# Editing a minibinder against a FAS1-like dehydratase domain

The surface covered here belongs to a FAS1-like dehydratase domain-containing protein from Betaproteobacteria. It comprises a β-strand, nearby helical residues and the loops around them. The binder is a 67-residue miniprotein.

Target sequence: MALDRSRIGYCLPAFTVTVEPAALAAFAEAIGDPDPACREIAPPTFMKVLEGQDNSSRRIMEALGADLKRILHAEQQFEYVAPIRAGMKVSVARCVADIYDRREGQLEFALIETTFADEEAGVLGRSRQLVLVRNPPRSDEA

Starting binder: VNYLDYLNWRGYFRFVYDPETNKAKAYYTDDDDDKEKEVPVKLISVDDNKIIFEFEVKNKKIKFIFF

A model of the two together, with the target as the first chain:
């Protein structure tokens, strides 16, 4: 059940997401924004929606050798650098920044960094996602 | 006003979730400040497919969704 340590530094091929006004409106409504009808600027946590596009969460977890049913989210960090605006074509680049364990492999962690960028504006933000896999208590099996 | 706040706002969020207890903590750091500050967080809903938390920063309520 060990995560594949050789994947430290692995990056998915970058993908592009167009920020649709309808997607912003749906997200704003879900988070209780006062004006869900039409949003020009994404709330900071909209990066979570963007990073999951292109089936990228499944693709990066499969590259790690992770069992998707055993993955838990332990930590999420967002850096908000510049506004993400409706109509932008946002480049999304996701990489495995680190893999480590605790309790002699019973807890395995993968740190995934995502960078959001626009061709003209540059970096819009970054996400750091820490996921956790719990392994059976006794096992040193690999 | 809330909309304009996002236009001028920069910073870091850190959100930590404990799946064993379904408790979360949220932290906020301004772009110009080294001091991370814990902010209130509230569990809004839990269902089979997702968990929604709400936290408050600078009098703005922001929701975060785990799947």
């Amino acid at each position: 059940m060990a995560l594949d340590r050789s994947r430290i530094g692995y990056c998915l091929p970058a993908f592009t997401v167009t920020v649709e006004p309808a997607a912003l409106a749906a997200f704003a409504e879900a988070i209780g924004d006062p004006d869900p009808a039409c949003r020009e600027i994404a709330p900071p946590t909209f990066m979570k929606v963007l990073e999951g596009q292109d089936n990228s969460s499944r693709r990066i977890m499969e590259a790690l050798g992770a069992d998707l049913k055993r993955i838990l989210h332990a930590e999420q960090q967002f850096e908000y650098v510049a506004p993400i605006r409706a109509g932008m074509k946002v480049s999304v680049a996701r990489c495995v920044a680190d893999i480590y364990d605790r309790r002699e492999g019973q807890l395995e962690f993968a740190l995934i960094e995502t960078t959001f960028a626009d061709e003209e504006a540059g970096v819009l933000g970054r996400s750091r996602q820490l996921v956790l896999v719990r392994n059976p208590p006794r096992s040193d099996e690999a | 006003v809330n909309y304009l706040d996002y236009l001028n706002w920069r910073g870091y969020f850190r959100f930590v979730y404990d799946p064993e207890t379904n408790k979360a903590k949220a932290y906020y750091t301004d772009d110009d400040d080294d001091k991370e500050k814990e902010v209130p967080v509230k569990l809004i809903s839990v269902d089979d497919n997702k968990i929604i938390f709400e936290f408050e920063v600078k009098n703005k309520k922001i929701k975060f969704i785990f799947f």

All structures and binding effects described here came from computational prediction, not laboratory tests. Each trial edited the parent sequence, meaning the best design up to that point, and only improvements were carried forward. The starting binder had no reliably predicted placement on the target.

## Trial 1: R14L, F15H, K63F

With R14L, F15H and K63F, predicted binding deteriorated versus the parent sequence. The edits removed positive charges from the binder's first and sixth strands and made one aromatic side chain more polar. Neither design docked convincingly, so contacts could not explain the decline.

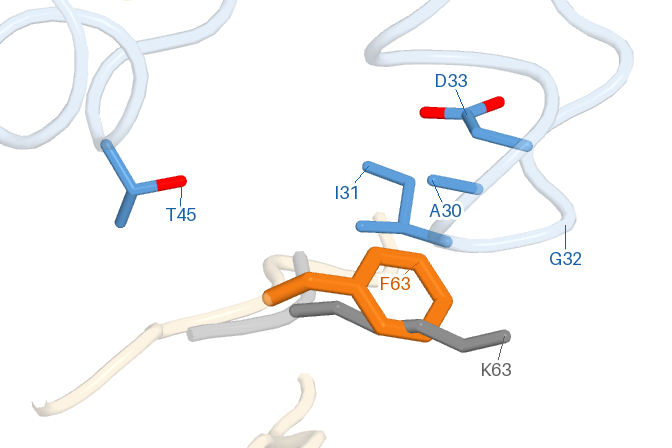
K63F near target I31, G32 and T45, with the old side chain gray, the new one orange and target residues blue. Throughout, dashed lines are the polar contacts of just the one model drawn; the text goes by what most predictions agree on, which may be fewer bonds.

## Trial 2: L7F, W9K, K63R

The L7F, W9K, K63R form was predicted to grip the target more tightly and became the parent sequence. A defined complex emerged. In the binder's opening loop, F7 lay against target P44 and Y80, a suitable surface for a nonpolar ring, while K9 grazed Y80. Binder R63 rested on target I31, hydrogen-bonded to its backbone and used its own backbone to bond with T45. No single edit could be credited.

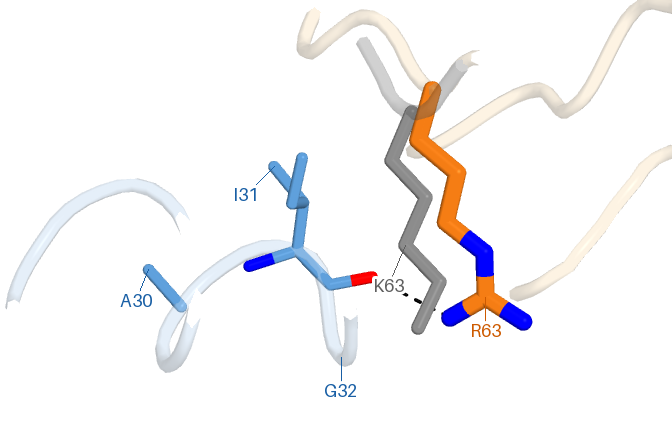
K63R beside target A30, I31 and G32.

## Trial 3: N8V, F67H

The binder carrying N8V and F67H showed a loss of predicted affinity. In the parent sequence, loop residue N8 had no lasting target contact and the terminal F67 only brushed target H73. The variant no longer had a dependable placement, which such marginal contacts did not explain.

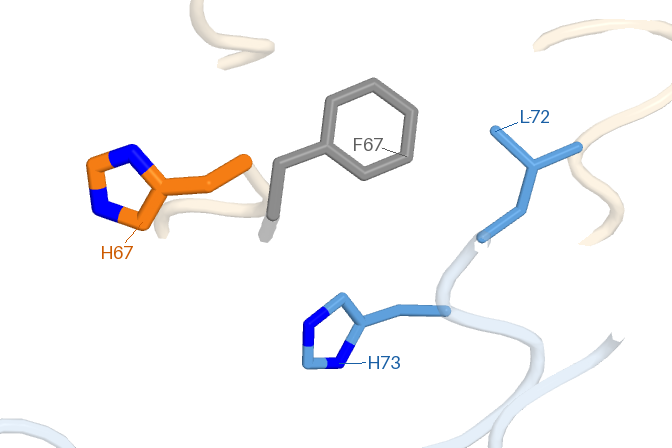
F67H near target L72 and H73, with the variant laid onto the earlier design's pose.

## Trial 4: R63K

The R63K variant's modelled hold was neither firmer nor looser. Lysine reproduced arginine's contacts with target I31 and T45, suggesting that either long, basic side chain could reach the I31 backbone. This reversal also showed that L7F and W9K together sufficed for trial 2's gain. R63 stayed.

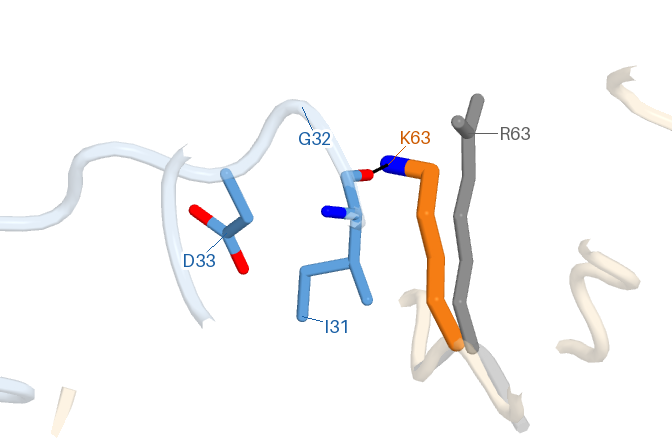
R63K beside target I31, G32 and D33.

## Trial 5: K9R, R63H, F64Y

For K9R, R63H and F64Y, computed binding was judged worse, and the complex became uncertain. Binder K9 had been peripheral, but R63 had bonded to target I31, and F64 had nestled among target T45, K48, Q76 and F78. Histidine may have lacked the reach, or tyrosine's hydroxyl may have fitted poorly; the trial could not separate these possibilities.

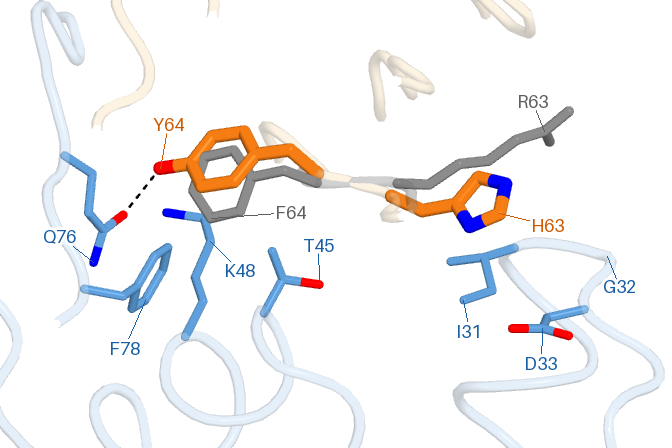
F64Y and R63H with target I31, T45, K48, Q76 and F78.

## Trial 6: K9P, Y17I

K9P with Y17I had essentially no predicted effect on binding. Proline gave up the binder loop's faint contact with target Y80. On the first strand, I17 kept the backbone hydrogen bond to target A74 and added packing against H73 and A74. Strand pairing uses main-chain atoms, which probably let it survive the side-chain swap.

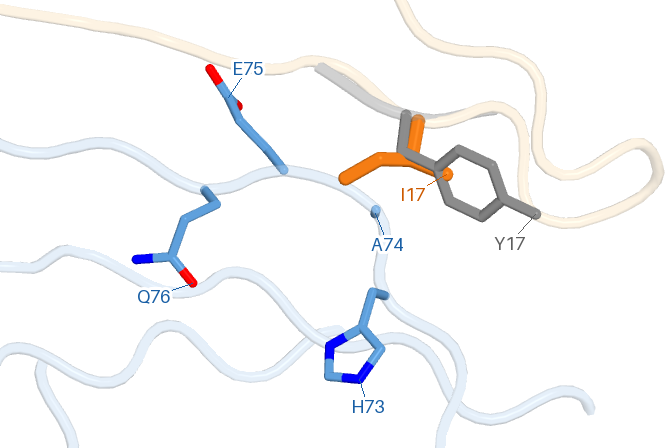
Y17I beside target H73, A74, E75 and Q76.

## Trial 7: Y3R, E20D

With Y3R and E20D, predicted binding held steady. Binder Y3 had hydrogen-bonded to target D33 and leaned on D33 and C38. Arginine instead formed salt bridges with D33 and D35 and touched P43. In another binder loop, D20 formed a salt bridge with target R134, where E20 had simply packed. The charge pairs brought no net gain, perhaps because water competes for exposed charges.

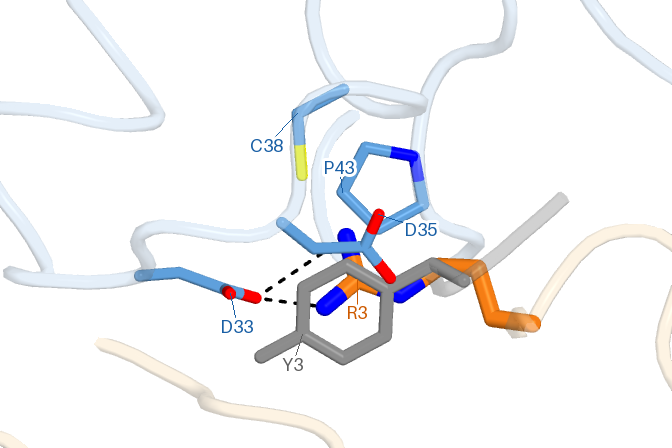
Y3R among target D33, D35, C38 and P43.

## Trial 8: F13L, F15L, Y17I

The F13L, F15L, Y17I form was expected to bind more tightly and became the parent sequence. These first-strand positions kept their backbone bonds to target F78, Q76 and A74, respectively. Binder residue 13 still touched target Y80 but left P44, residue 15 lost its packing on Q76 and F78, and F64 lost K48. Smaller side chains may have let the paired strands settle better, although the contacts alone did not explain the gain.

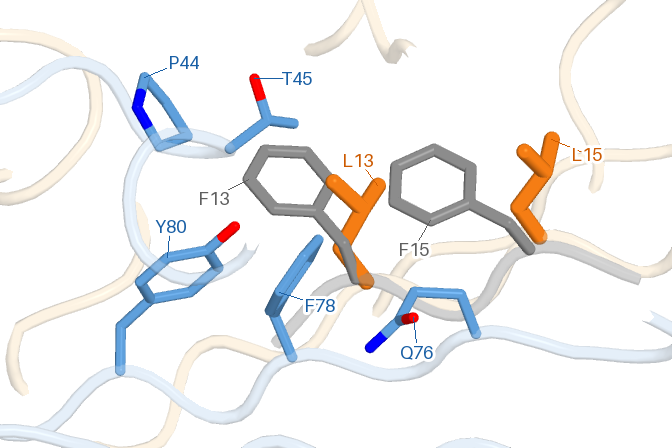
F13L and F15L with target P44, T45, Q76, F78 and Y80.

## Trial 9: L4A, N8K, L15F

The binder carrying L4A, N8K and L15F showed no real change in predicted affinity. Both loop positions had been marginal and lost their faint contacts with target P83. Binder F15 regained packing on target Q76 and F78, while Y12 lost its contacts with Q77. Position 15 appeared to accept either hydrophobic residue, provided the accompanying edits masked nothing.

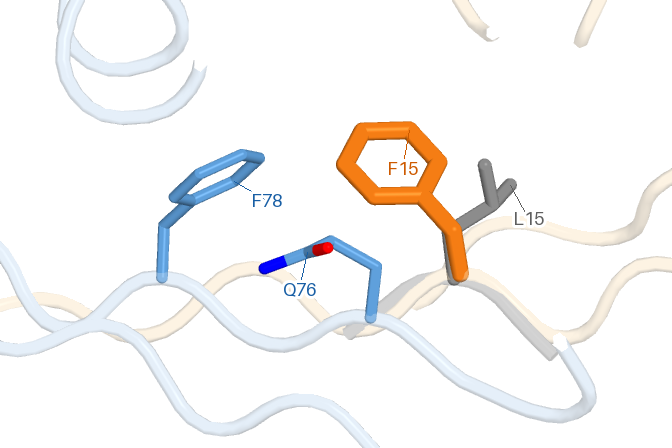
L15F beside target Q76 and F78.

## Trial 10: R14Y

The R14Y variant's modelled hold was looser. On the binder's first strand, R14 had lain across target E75 and Q77 and formed a salt bridge with E75. Tyrosine packed against Q77 and hydrogen-bonded to it, but lost E75, while binder Y12 switched its hydrogen bond from Q77 to E79. The neutral ring apparently could not replace the charge pair.

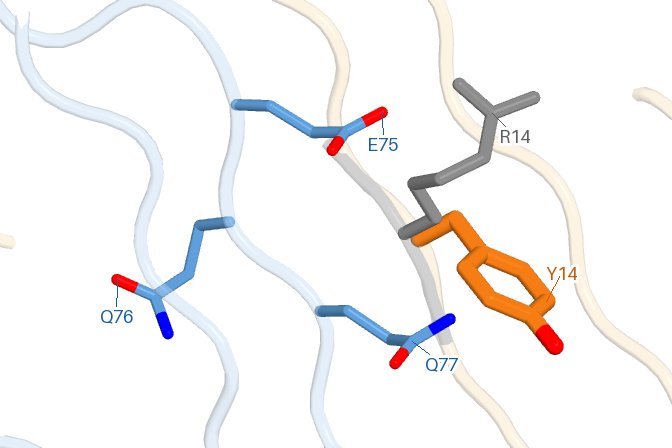
R14Y beside target E75, Q76 and Q77.

## Trial 11: F7M, G11N

Computed binding of the F7M, G11N variant was judged better, making it the parent sequence. Binder F7 had by then touched only target Y80, whereas flexible M7 reached both P44 and Y80. N11 kept glycine's backbone bond to Y80 at the start of the first strand. Binder Y6 and N8 also gained packing on target Y80 and P83, respectively. The loop may have seated better, through either edit or both.

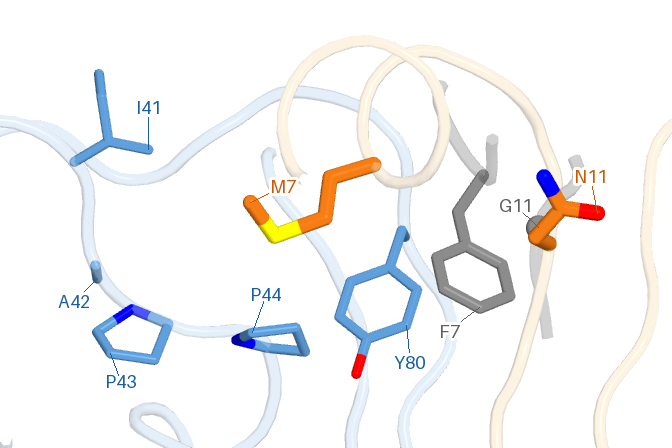
F7M and G11N near target P43, P44 and Y80.

## Trial 12: Y3V, K9F, I52W

Y3V, K9F and I52W had a strongly unfavorable predicted effect. Binder residue 3 shifted from target P44 to I41 and P43. F9 and fifth-strand W52 still only skimmed target Y80 and A30, so their rings bought little contact. Binder R63 lost its hydrogen bond to the target I31 backbone. Crowding by the nearby tryptophan was one possible cause, but was not tested alone.

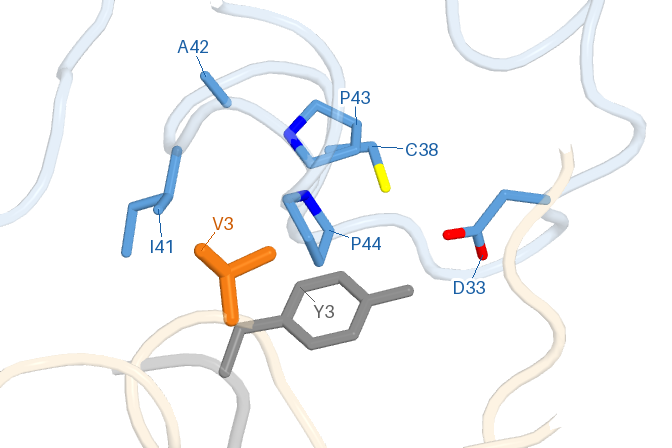
Y3V with target I41, P43 and P44.

## Trial 13: K37E, F64N

With K37E and F64N, predicted binding deteriorated sharply. Position 37, on the binder's third strand, had no persistent target contact with either charge. N64 still touched target T45 and F78 but lost Q76. Placing a small polar amide where a ring had been packed was the likelier cause, although the charge reversal could have acted indirectly.

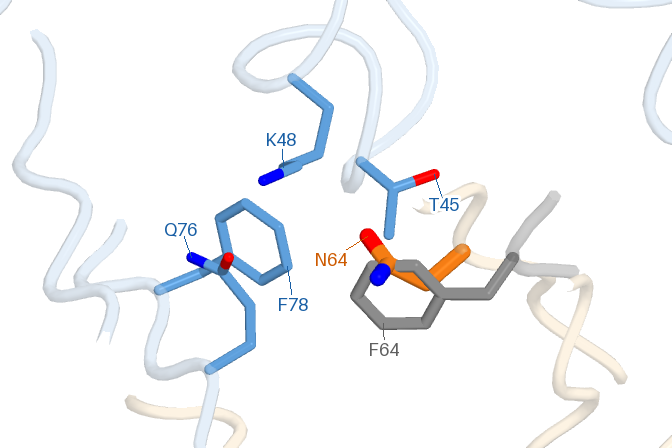
F64N among target T45, K48, Q76 and F78.

## Trial 14: Y3F

The Y3F form was predicted to grip less tightly. Binder Y3 had rested on target P44, but phenylalanine found no stable contact, and binder L4 and N8 came away from target I41 and P83. The missing hydroxyl may have helped position the loop near the acidic residues, consistent with arginine being tolerated in trial 7. Y3's bond to target D33 was absent in this parent sequence, however, so that explanation remained tentative.

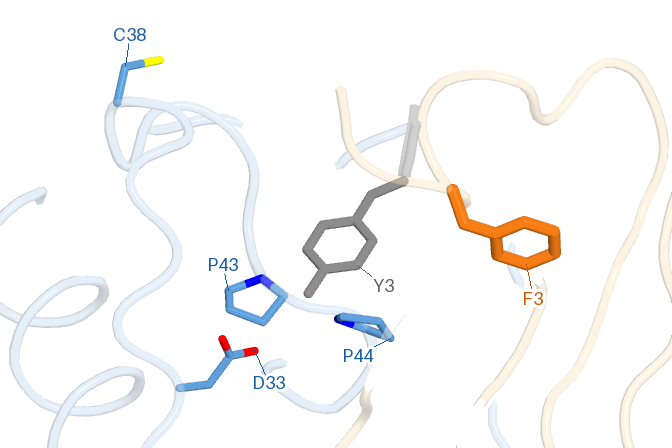
Y3F near target D33, C38, P43 and P44.

## Trial 15: Y6I

The binder carrying Y6I gained predicted affinity and became the parent sequence. In the opening loop, tyrosine had packed against target Y80, which isoleucine only grazed. Binder K9 now met target V81 and F64 regained K48, while N8, R10 and L13 each lost packing. The benefit belonged to this edit but seemed indirect, perhaps arising from a repositioned loop.

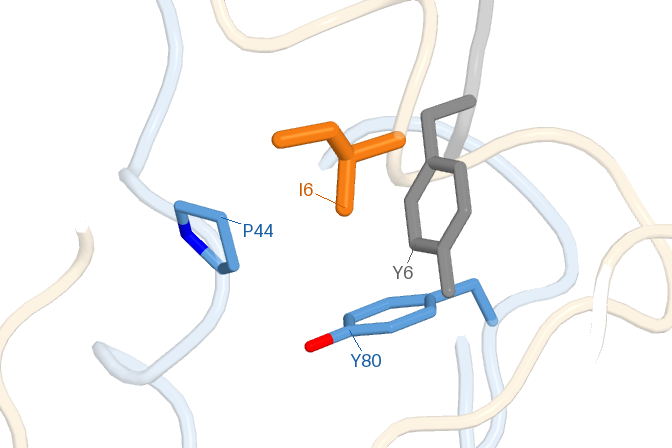
Y6I near target P44 and Y80.

## Trial 16: I6Y, L13P, F67I

The modelled hold of the I6Y, L13P, F67I variant was far looser, with no trustworthy placement. Binder I6 and F67 had made little or no target contact, but L13 had paired with the target F78 backbone. Proline lacks the amide hydrogen used in strand pairing, making it the leading suspect. The variant also undid the favorable Y6I and removed the terminal ring.

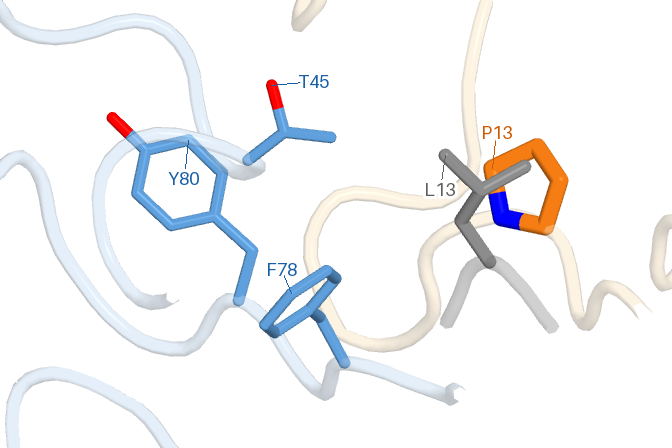
L13P beside target T45, F78 and Y80.

## Trial 17: K9P, I52L

For K9P with I52L, computed binding was judged better, and both edits were carried forward. Binder P9 kept lysine's packing on target V81. Where I52 had only brushed target A30, L52 settled against I31, and binder L13 regained target Y80. Leucine's different branching may have suited the nonpolar helix surface. K9P had appeared in the neutral trial 6, but neither edit was isolated.

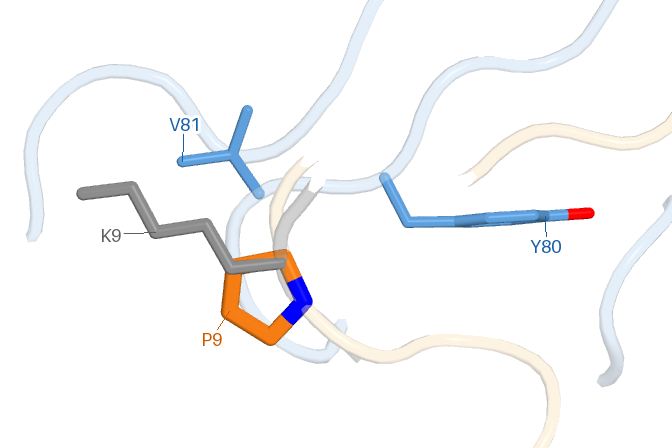
K9P beside target Y80 and V81.

## Trial 18: F67S

F67S had a large unfavorable effect on predicted binding. The binder's terminal phenylalanine had made only glancing contact with target K48 and H73. Serine gained a backbone hydrogen bond to H73, while binder P9 lost target V81. These changes did not explain so large a decline. The ring may have supported the binder's own packing, consistent with the declines in both other trials that replaced it.

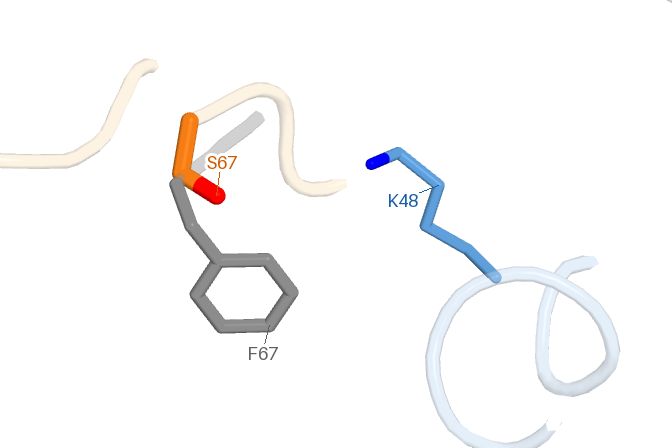
F67S near target K48.

## Trial 19: Y12T, F64L, I65L

With Y12T, F64L and I65L, predicted binding held steady, leaving the parent sequence unchanged. Binder T12 kept target E79 but lost Q77. L64 preserved the packing against target T45, K48, Q76 and F78, and L65 remained on I31. Position 64 therefore seemed to need nonpolar bulk more than an aromatic ring.

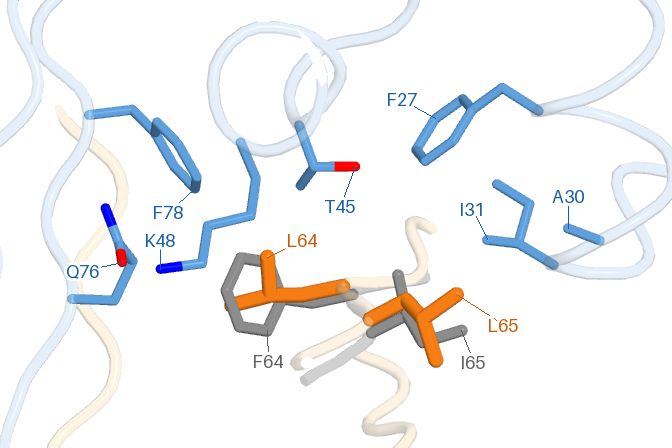
F64L and I65L with target I31, T45, K48, Q76 and F78.

## The resulting design

The best design came from trial 17. It had a confidently modelled interface and far better predicted binding than the start, from which it differed by Y6I, L7M, W9P, G11N, F13L, F15L, Y17I, I52L and K63R.

Final binder: VNYLDIMNPRNYLRLVIDPETNKAKAYYTDDDDDKEKEVPVKLISVDDNKILFEFEVKNKKIRFIFF

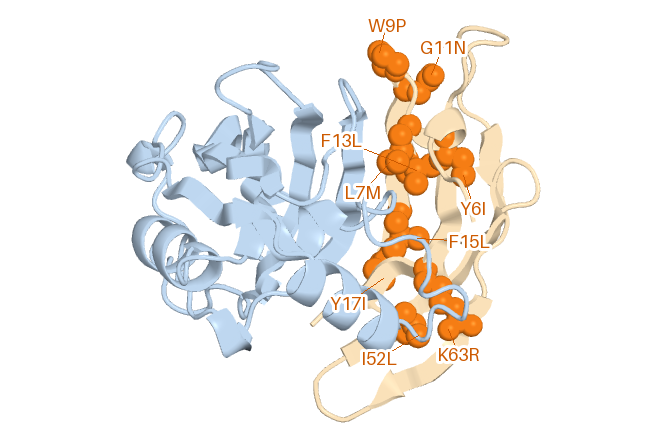
The whole final complex, with the target pale blue, the binder pale orange and side chains that differ from the start as orange spheres.

## What the predictions favor

The predictions favored a binder strand paired along the target's strand, with backbone bonds from binder R10 and N11 to Y80, L13 to F78, L15 to Q76 and I17 to A74. Aliphatic side chains suited positions 13, 15 and 17, although 15 and 17 also tolerated rings. A positive charge at 14 complemented target E75, and an acidic residue at 20 paired with R134.

Beside the strand, the models favored phenylalanine or leucine at binder 64 against target T45, K48, Q76 and F78. Target I31 was covered by aliphatic residues at 52 and 65, with arginine or lysine at 63 reaching its backbone. In the opening loop, the preferred combination placed Y3 on target P43 and P44, M7 on P44 and Y80, and P9 on V81, with isoleucine at 6.

The clearest edits to avoid were Y3F, R14Y and F67S, each predicted to weaken binding on its own. Proline at 13, tryptophan at 52, ring side chains at 63 and polar groups at 64 were also suspect, though tested only in combinations.